Editing an antibody Fv against a DUF2849 protein

The target, a DUF2849 domain-containing protein from Hyphomicrobiales: MVVKVLTANRLIDGQAVWLGADGSWQETIDGALVARHVEAVEALEDAGKVAAKANLVVDVNVIDVEEREEGLYPIRLRERIRLSGPTIVTFGDLPLEKPELKRAS

The starting Fv: VH: QITLKESGPTLVKPTQTLTLTCTFSGFSIDAALVIVSWIRQPPGKALEWLASISSVDRKYYNPSLKSRLTVTKDTSKNQVVLTMTNMDPVDTATYYCARLIGFYPAYWGQGTLVTVSS VL: DIQMTQSPSSLSTSVGDRVTITCRASQDIYKYLAWYQQKPGKAPKLLIYLADKLESGVASRFSGSGSGTDFTFTISSLQPEDVATYFCQQYYELPSTFGQGTKLEIK

This is the structural model for those sequences.
Amino acid sequence: MVVKVLTANRLIDGQAVWLGADGSWQETIDGALVARHVEAVEALEDAGKVAAKANLVVDVNVIDVEEREEGLYPIRLRERIRLSGPTIVTFGDLPLEKPELKRAS
Amino acid sequence: QITLKESGPTLVKPTQTLTLTCTFSGFSIDAALVIVSWIRQPPGKALEWLASISSVDRKYYNPSLKSRLTVTKDTSKNQVVLTMTNMDPVDTATYYCARLIGFYPAYWGQGTLVTVSS
Amino acid sequence: DIQMTQSPSSLSTSVGDRVTITCRASQDIYKYLAWYQQKPGKAPKLLIYLADKLESGVASRFSGSGSGTDFTFTISSLQPEDVATYFCQQYYELPSTFGQGTKLEIK
Repeated sequence: MVVKVLTANRLIDGQAVWLGADGSWQETIDGALVARHVEAVEALEDAGKVAAKANLVVDVNVIDVEEREEGLYPIRLRERIRLSGPTIVTFGDLPLEKPELKRAS
Repeated sequence: QITLKESGPTLVKPTQTLTLTCTFSGFSIDAALVIVSWIRQPPGKALEWLASISSVDRKYYNPSLKSRLTVTKDTSKNQVVLTMTNMDPVDTATYYCARLIGFYPAYWGQGTLVTVSS
Repeated sequence: DIQMTQSPSSLSTSVGDRVTITCRASQDIYKYLAWYQQKPGKAPKLLIYLADKLESGVASRFSGSGSGTDFTFTISSLQPEDVATYFCQQYYELPSTFGQGTKLEIK
């Protein structure tokens, strides 16, 4: 089934984020607030405008996702790529040598 | 700490207009993704959603009661106000305001019983 | 409108027993179901959201399961403080609607 979630890039560091149920921006799509009807989609759009006006995020988009057993699956490839961030960091994650890196240096 | 508290009259006469105020703290009505809802519960009966208002002043009403309901907000006072016209004894209920998280009422006020009687 | 039907209407059981309450939706609501506890004279308290997610601060003896139209709420070992009425609620679409409740008592 196709539903909608709100995504953006965090202004301070450019990180891909998704709007959670409590109005917080999360770094994974897991727990993103899902909108299934017009009123809920309006709420996502409004929240995006408020956050952009407050300079919290840029490139705000309401995107289509499928609700699957394993989680939310974006319909468009570019949005699926954004789930993992930089390809090297996400594919084959390795023990961190620095707090925010998960690959061998 | 998110808190909400309902206030208003506890007794109204048939045909009168009910006005209830929800005063809240721990969040601003103007923050992203803030929705406050009014929900009532007649004695011994199921809860019934009445109306919701969002941070951008979008308003949603239960279609069965829409002609009688108005919801407004006052950001400077951290308040949401419900007005319900032409009250009838069947409208006797406990009235709650609630903050939605994920589109469900997660934080509730204590409720206020409104009795509609001659 | 989506109707929510709970079963049983009331239940009387002993401390330590496993309690099961069911909720049926009149149409597919996927996982957009919440469970609430309501004690007399008090507001509902959220226990479970998204059918099976435990709200922060809620005791682990409470759980939920199901998707689609059939949902189950479970108390693994009933405690004296669990005497209350329990409601399900769908938030799949507006108007959001509630089950009629299950009154839980201790023998």

The site centres on a target helix that presents acidic E39, E42 and D46 among nonpolar A40, A43, A47 and V50. Neighbouring target loops and strands add L19, A21, L33, R36, H37 and E67. Binder residues always carry VH or VL, and numbering is sequential along each chain. All structures and binding outcomes here are computed, not measured. Each step edits the parent, meaning the best design so far.

1. Does binding survive VH R58K with VL Y32H intact? No, it is predicted to weaken sharply. In the parent, VH R58 forms salt bridges with target E42 and D46, while VL Y32 lies against target R36 and hydrogen-bonds to E67. The variant has no reliable pose. The shorter replacements may miss these partners, though neither edit can be blamed alone.

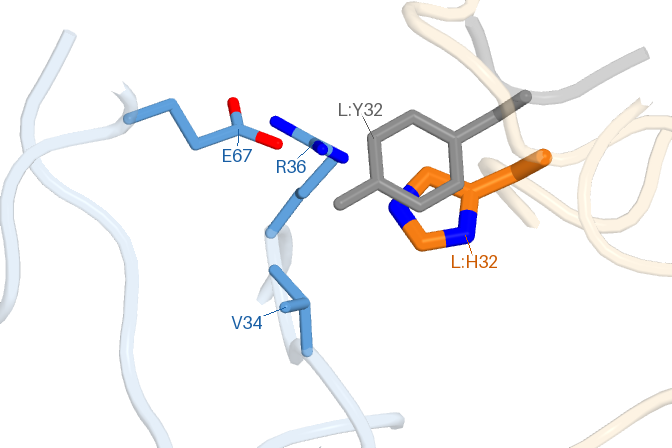
VL Y32H beside target V34, R36 and E67, with the old side chain gray, the new one orange and target residues blue. The close-ups each come from a single predicted structure, whose polar contacts are dashed; the text follows the consensus of the predictions, so the two can differ.

2. How does VH Y60F with VL Y30S compare with the parent? It probably underperforms by a wide margin. VH Y60 rests on target E39 and hydrogen-bonds to E42, and VL Y30 leans on target E67. The new contacts are uncertain, but phenylalanine lacks the hydroxyl for that hydrogen bond, a plausible cost.

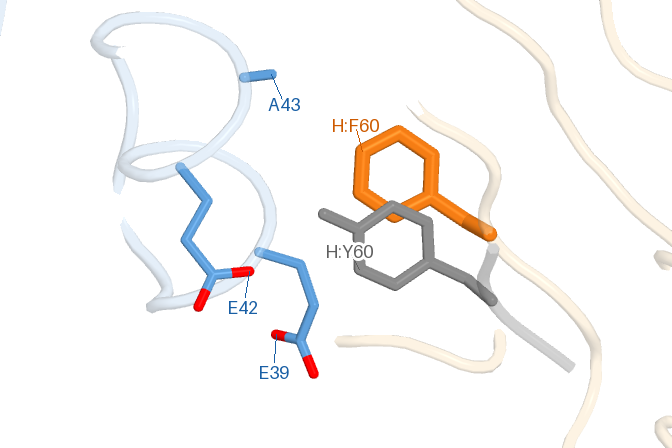
VH Y60F beside target E39, E42 and A43.

3. Would the variant with VL Y30S and VL E93T bind better or worse than the parent? Better, by prediction, and it becomes the parent. VL S30 gives up the contact with target E67 and only grazes M1, while VL 93 brushes target H37 before and after. These contacts do not explain the gain, but the result points to VH Y60F as the trouble in step 2.

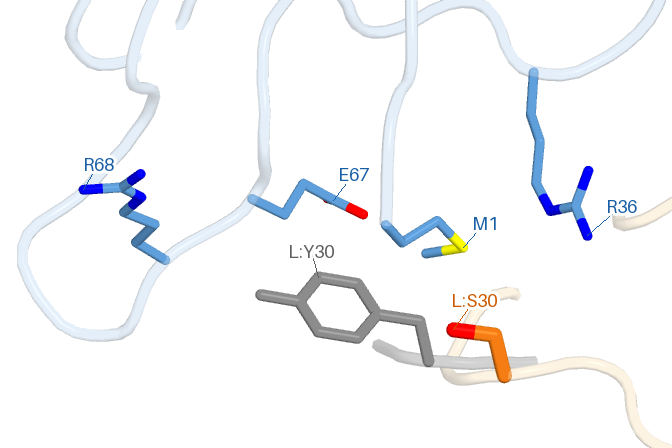
VL Y30S with target M1, R36, E67 and R68.

4. Does VH S54R with VL Y92D favour binding or disfavour it? The pair strongly disfavours predicted binding. In the parent, VH S54 just reaches target D46, and VL Y92 contacts and hydrogen-bonds to target R36. No dependable pose emerges, so crowding by the arginine and loss of the tyrosine both remain possible causes.

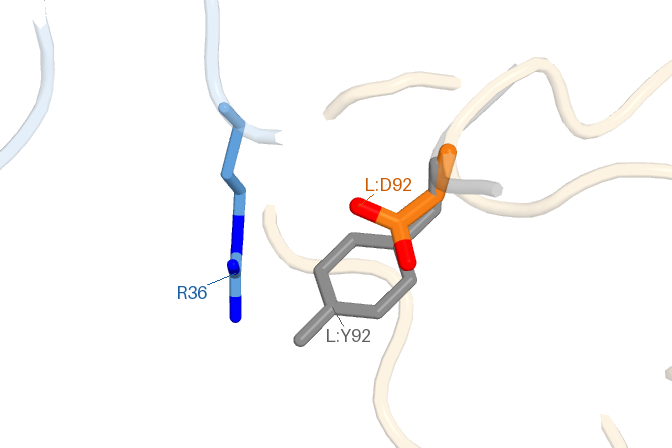
VL Y92D overlaid on the parent's pose, beside target R36.

5. Would dropping VH F103I from the panel mean missing a better binder? No, predicted binding declines steeply. VH F103, in CDR-H3, covers a nonpolar patch of target L33, A40 and A43. The variant cannot be placed with confidence. Isoleucine is also hydrophobic, so the patch seems to need the ring's reach or flat shape.

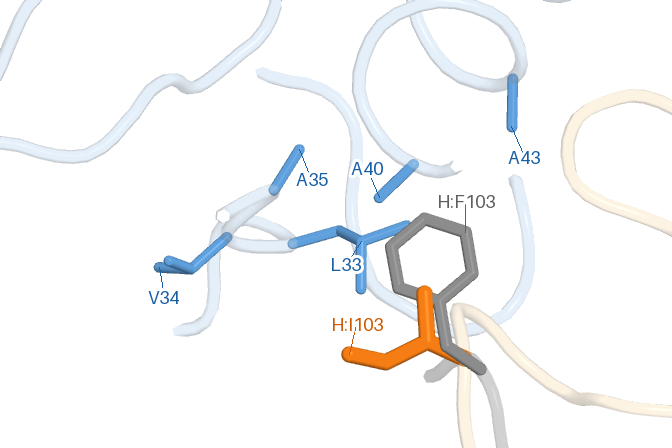
VH F103I overlaid on the parent's pose, near target L33, A35, A40 and A43.

6. Suppose someone swaps in VH R58F and VH I101P: is that an upgrade? No, it is a large predicted downgrade. VH R58 pairs with target D46, and VH I101 contacts target A21 and D22. The new pose is unresolved, but phenylalanine cannot form a salt bridge, and proline may bend CDR-H3.

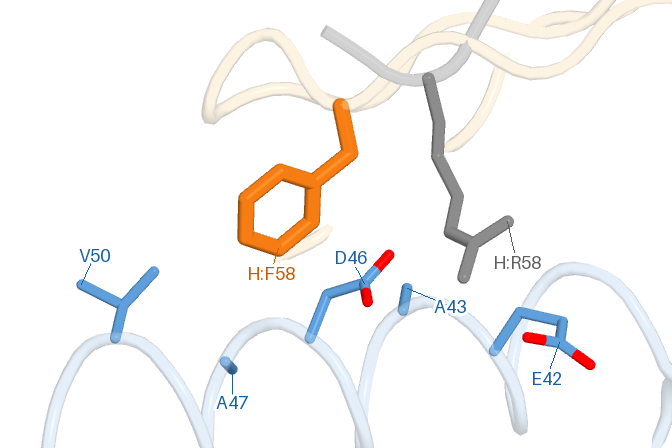
VH R58F with target E42, A43, D46, A47 and V50.

7. Does binding survive VH D30L with VH L33A intact? No, modelled binding falls heavily. VH D30 only skims target V50, whereas VH L33 nestles among target L19, G23, L33, A43 and A47. Alanine probably leaves that hollow underfilled, though the paired edit and uncertain pose prevent a firm assignment.

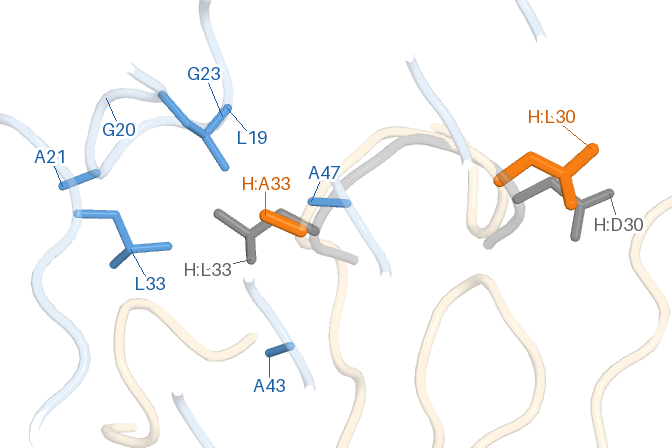
VH L33A and VH D30L with target L19, G23, L33, A43 and A47.

8. How does VH I35V compare with the parent? It probably underperforms, and badly. VH I35 has only glancing contact with target A43, and the valine variant has no trustworthy pose. The contacts do not explain so large a loss; the missing carbon may help support the binding loops.

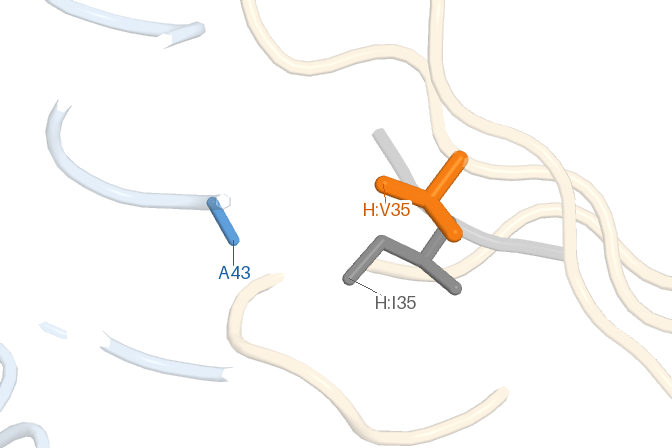
VH I35V near target A43.

9. Would the variant with VH L33H and VH Y60F bind better or worse than the parent? Far worse, by prediction. Polar histidine replaces the leucine in a largely nonpolar hollow, and the hydroxyl that bonds to target E42 disappears again. Either could explain why no convincing complex is modelled.

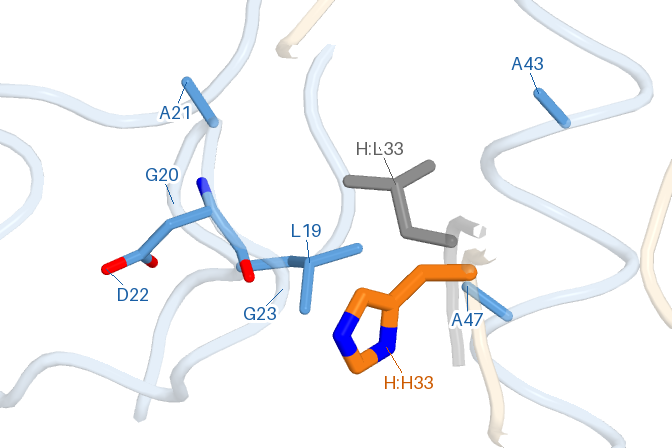
VH L33H overlaid on the parent's pose, near target L19, A21, G23, A43 and A47.

10. Does VH Y60T with VH F103L favour binding or disfavour it? The pair is expected to disfavour it greatly. The pose is uncertain, but threonine is probably too short to reach target E42, and leucine may cover target L33, A40 and A43 less well than the ring does.

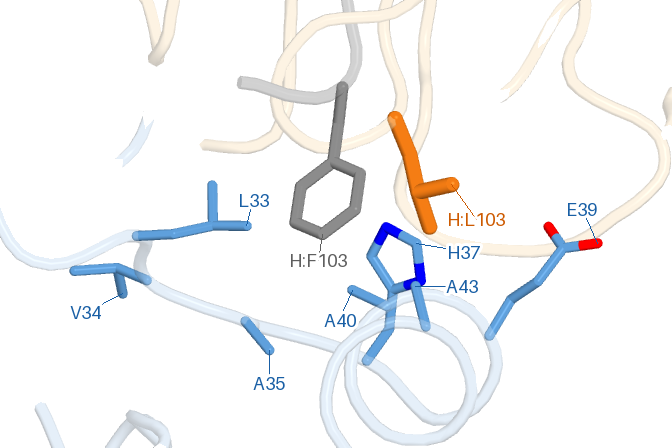
VH F103L with target L33, A35, A40 and A43.

11. Would dropping the pair VH Y104R and VL L50D mean missing a better binder? No, predicted binding is about the same, and the parent stays. Neither position holds a lasting target contact before or after, which may be why both new charges are tolerated.

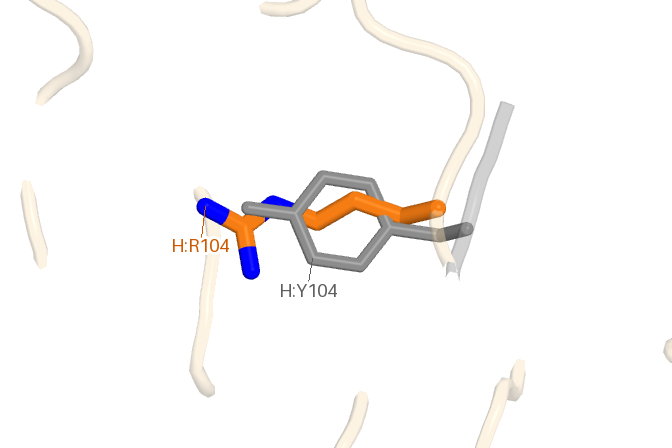
VH Y104R, with no target residue close enough to draw.

12. Suppose someone swaps in VH V56D and VH Y60F: is that an upgrade? No, it is a severe computed downgrade. VH V56 sits against target D46, where an aspartate would probably be repelled. There is no reliable pose to check, and the loss of VH Y60's hydrogen bond to target E42 may be enough by itself.

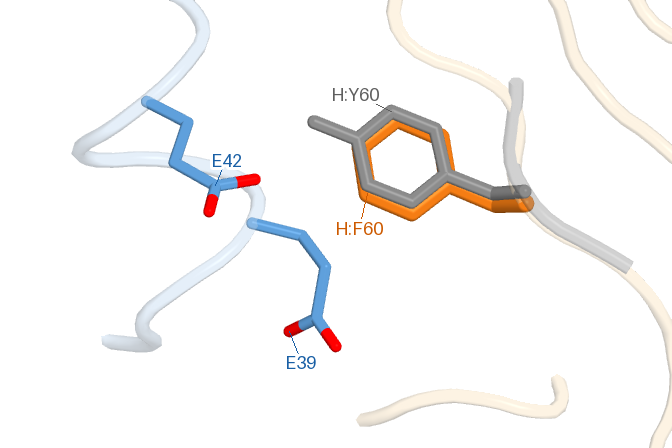
VH Y60F overlaid on the parent's pose, beside target E39 and E42.

13. Does binding survive VH S55F intact? Yes, and it is predicted to improve, making this the parent. The serine has no consistent contact, whereas the ring lies on target D46 and A47. The added packing apparently outweighs the loss of VH I101's contact with target D22. Meanwhile, the hydrogen bond to target R36 shifts from VL Y92 to the VL Y91 backbone.

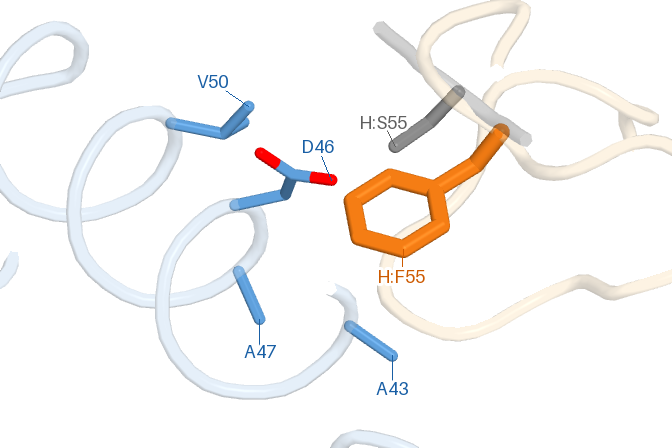
VH S55F with target A43, D46, A47 and V50.

14. How does VL Y92D compare with the parent? It probably matches it, and is not carried forward. Aspartate keeps the contact with target R36 and adds a salt bridge. VL L94 gains contact with target H37, but the VL Y91 backbone hydrogen bond goes, so the changes may cancel. Although the parent differs, this suggests VH S54R is the main problem in step 4.

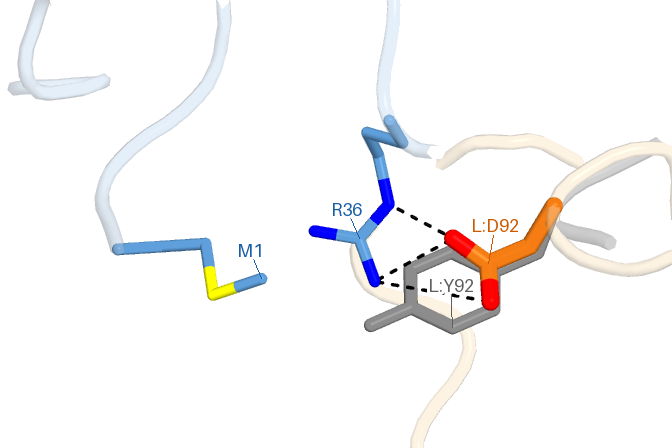
VL Y92D beside target M1 and R36.

15. Would the variant with VH A32V and VL L94M bind better or worse than the parent? Better, as modelled, and both edits carry forward. VH A32 only brushes target G23 in this parent, while valine settles on target A47 and V50. VL M94 keeps leucine's contact with target E39 and extends to H37. Fuller packing at either position may offset the lost VH L33 contact with target G23 and the lost VL Y91 bond to target R36.

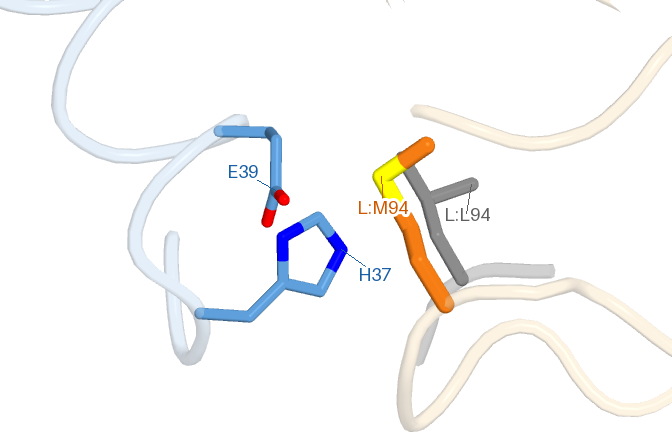
VL L94M beside target H37 and E39.

16. Does VH F55V with VH G102P favour binding or disfavour it? The pair strongly disfavours computed binding. Valine removes the ring lying on target D46 and A47. VH G102 lightly touches target A21 and L33, and proline may distort its loop. Without a dependable pose or separate variants, the causes stay entangled.

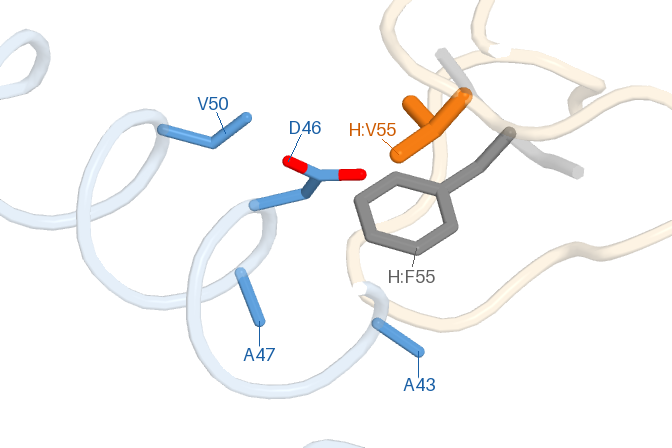
VH F55V with target A43, D46, A47 and V50.

The best design comes from step 15 and ranks far above the start in predicted binding. It carries VH A32V, VH S55F, VL Y30S, VL E93T and VL L94M.

Its sequence: VH: QITLKESGPTLVKPTQTLTLTCTFSGFSIDAVLVIVSWIRQPPGKALEWLASISFVDRKYYNPSLKSRLTVTKDTSKNQVVLTMTNMDPVDTATYYCARLIGFYPAYWGQGTLVTVSS VL: DIQMTQSPSSLSTSVGDRVTITCRASQDISKYLAWYQQKPGKAPKLLIYLADKLESGVASRFSGSGSGTDFTFTISSLQPEDVATYFCQQYYTMPSTFGQGTKLEIK

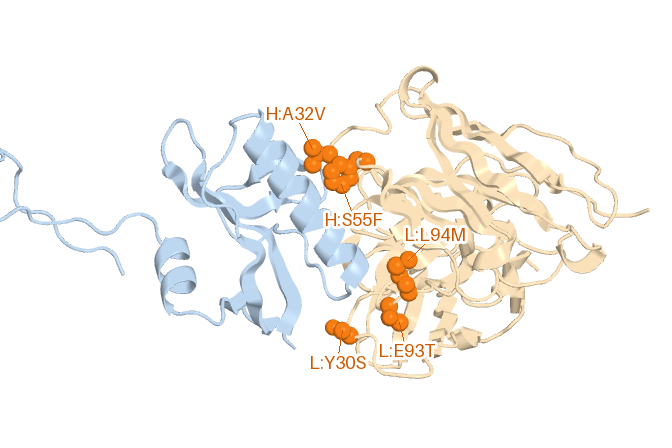
The final complex, with the target pale blue, the binder pale orange and side chains that differ from the start as orange spheres.

The predictions favour a hydrophobic core against the target's helix alanines and L33, with leucine at VH 33 and phenylalanine at VH 103. Phenylalanine at VH 55 extends this cover and is the only gain traced to a single edit. Valine at VH 32 with methionine at VL 94 is favoured as a pair, as is serine at VL 30 with threonine at VL 93.

Around that core, they favour keeping partners for the target's acids: arginine at VH 58 for D46, tyrosine at VH 60 for E42, and tyrosine at VL 32 for E67, all inferred from paired edits. Facing target R36, VL 92 accepts tyrosine or aspartate.

The clearest edits to avoid are VH F103I and VH I35V, each costly alone. With less certainty, the predictions also argue against a small or polar residue at VH 33, arginine at VH 54, an acid at VH 56, losing the hydroxyl at VH 60, and proline at VH 101 or VH 102.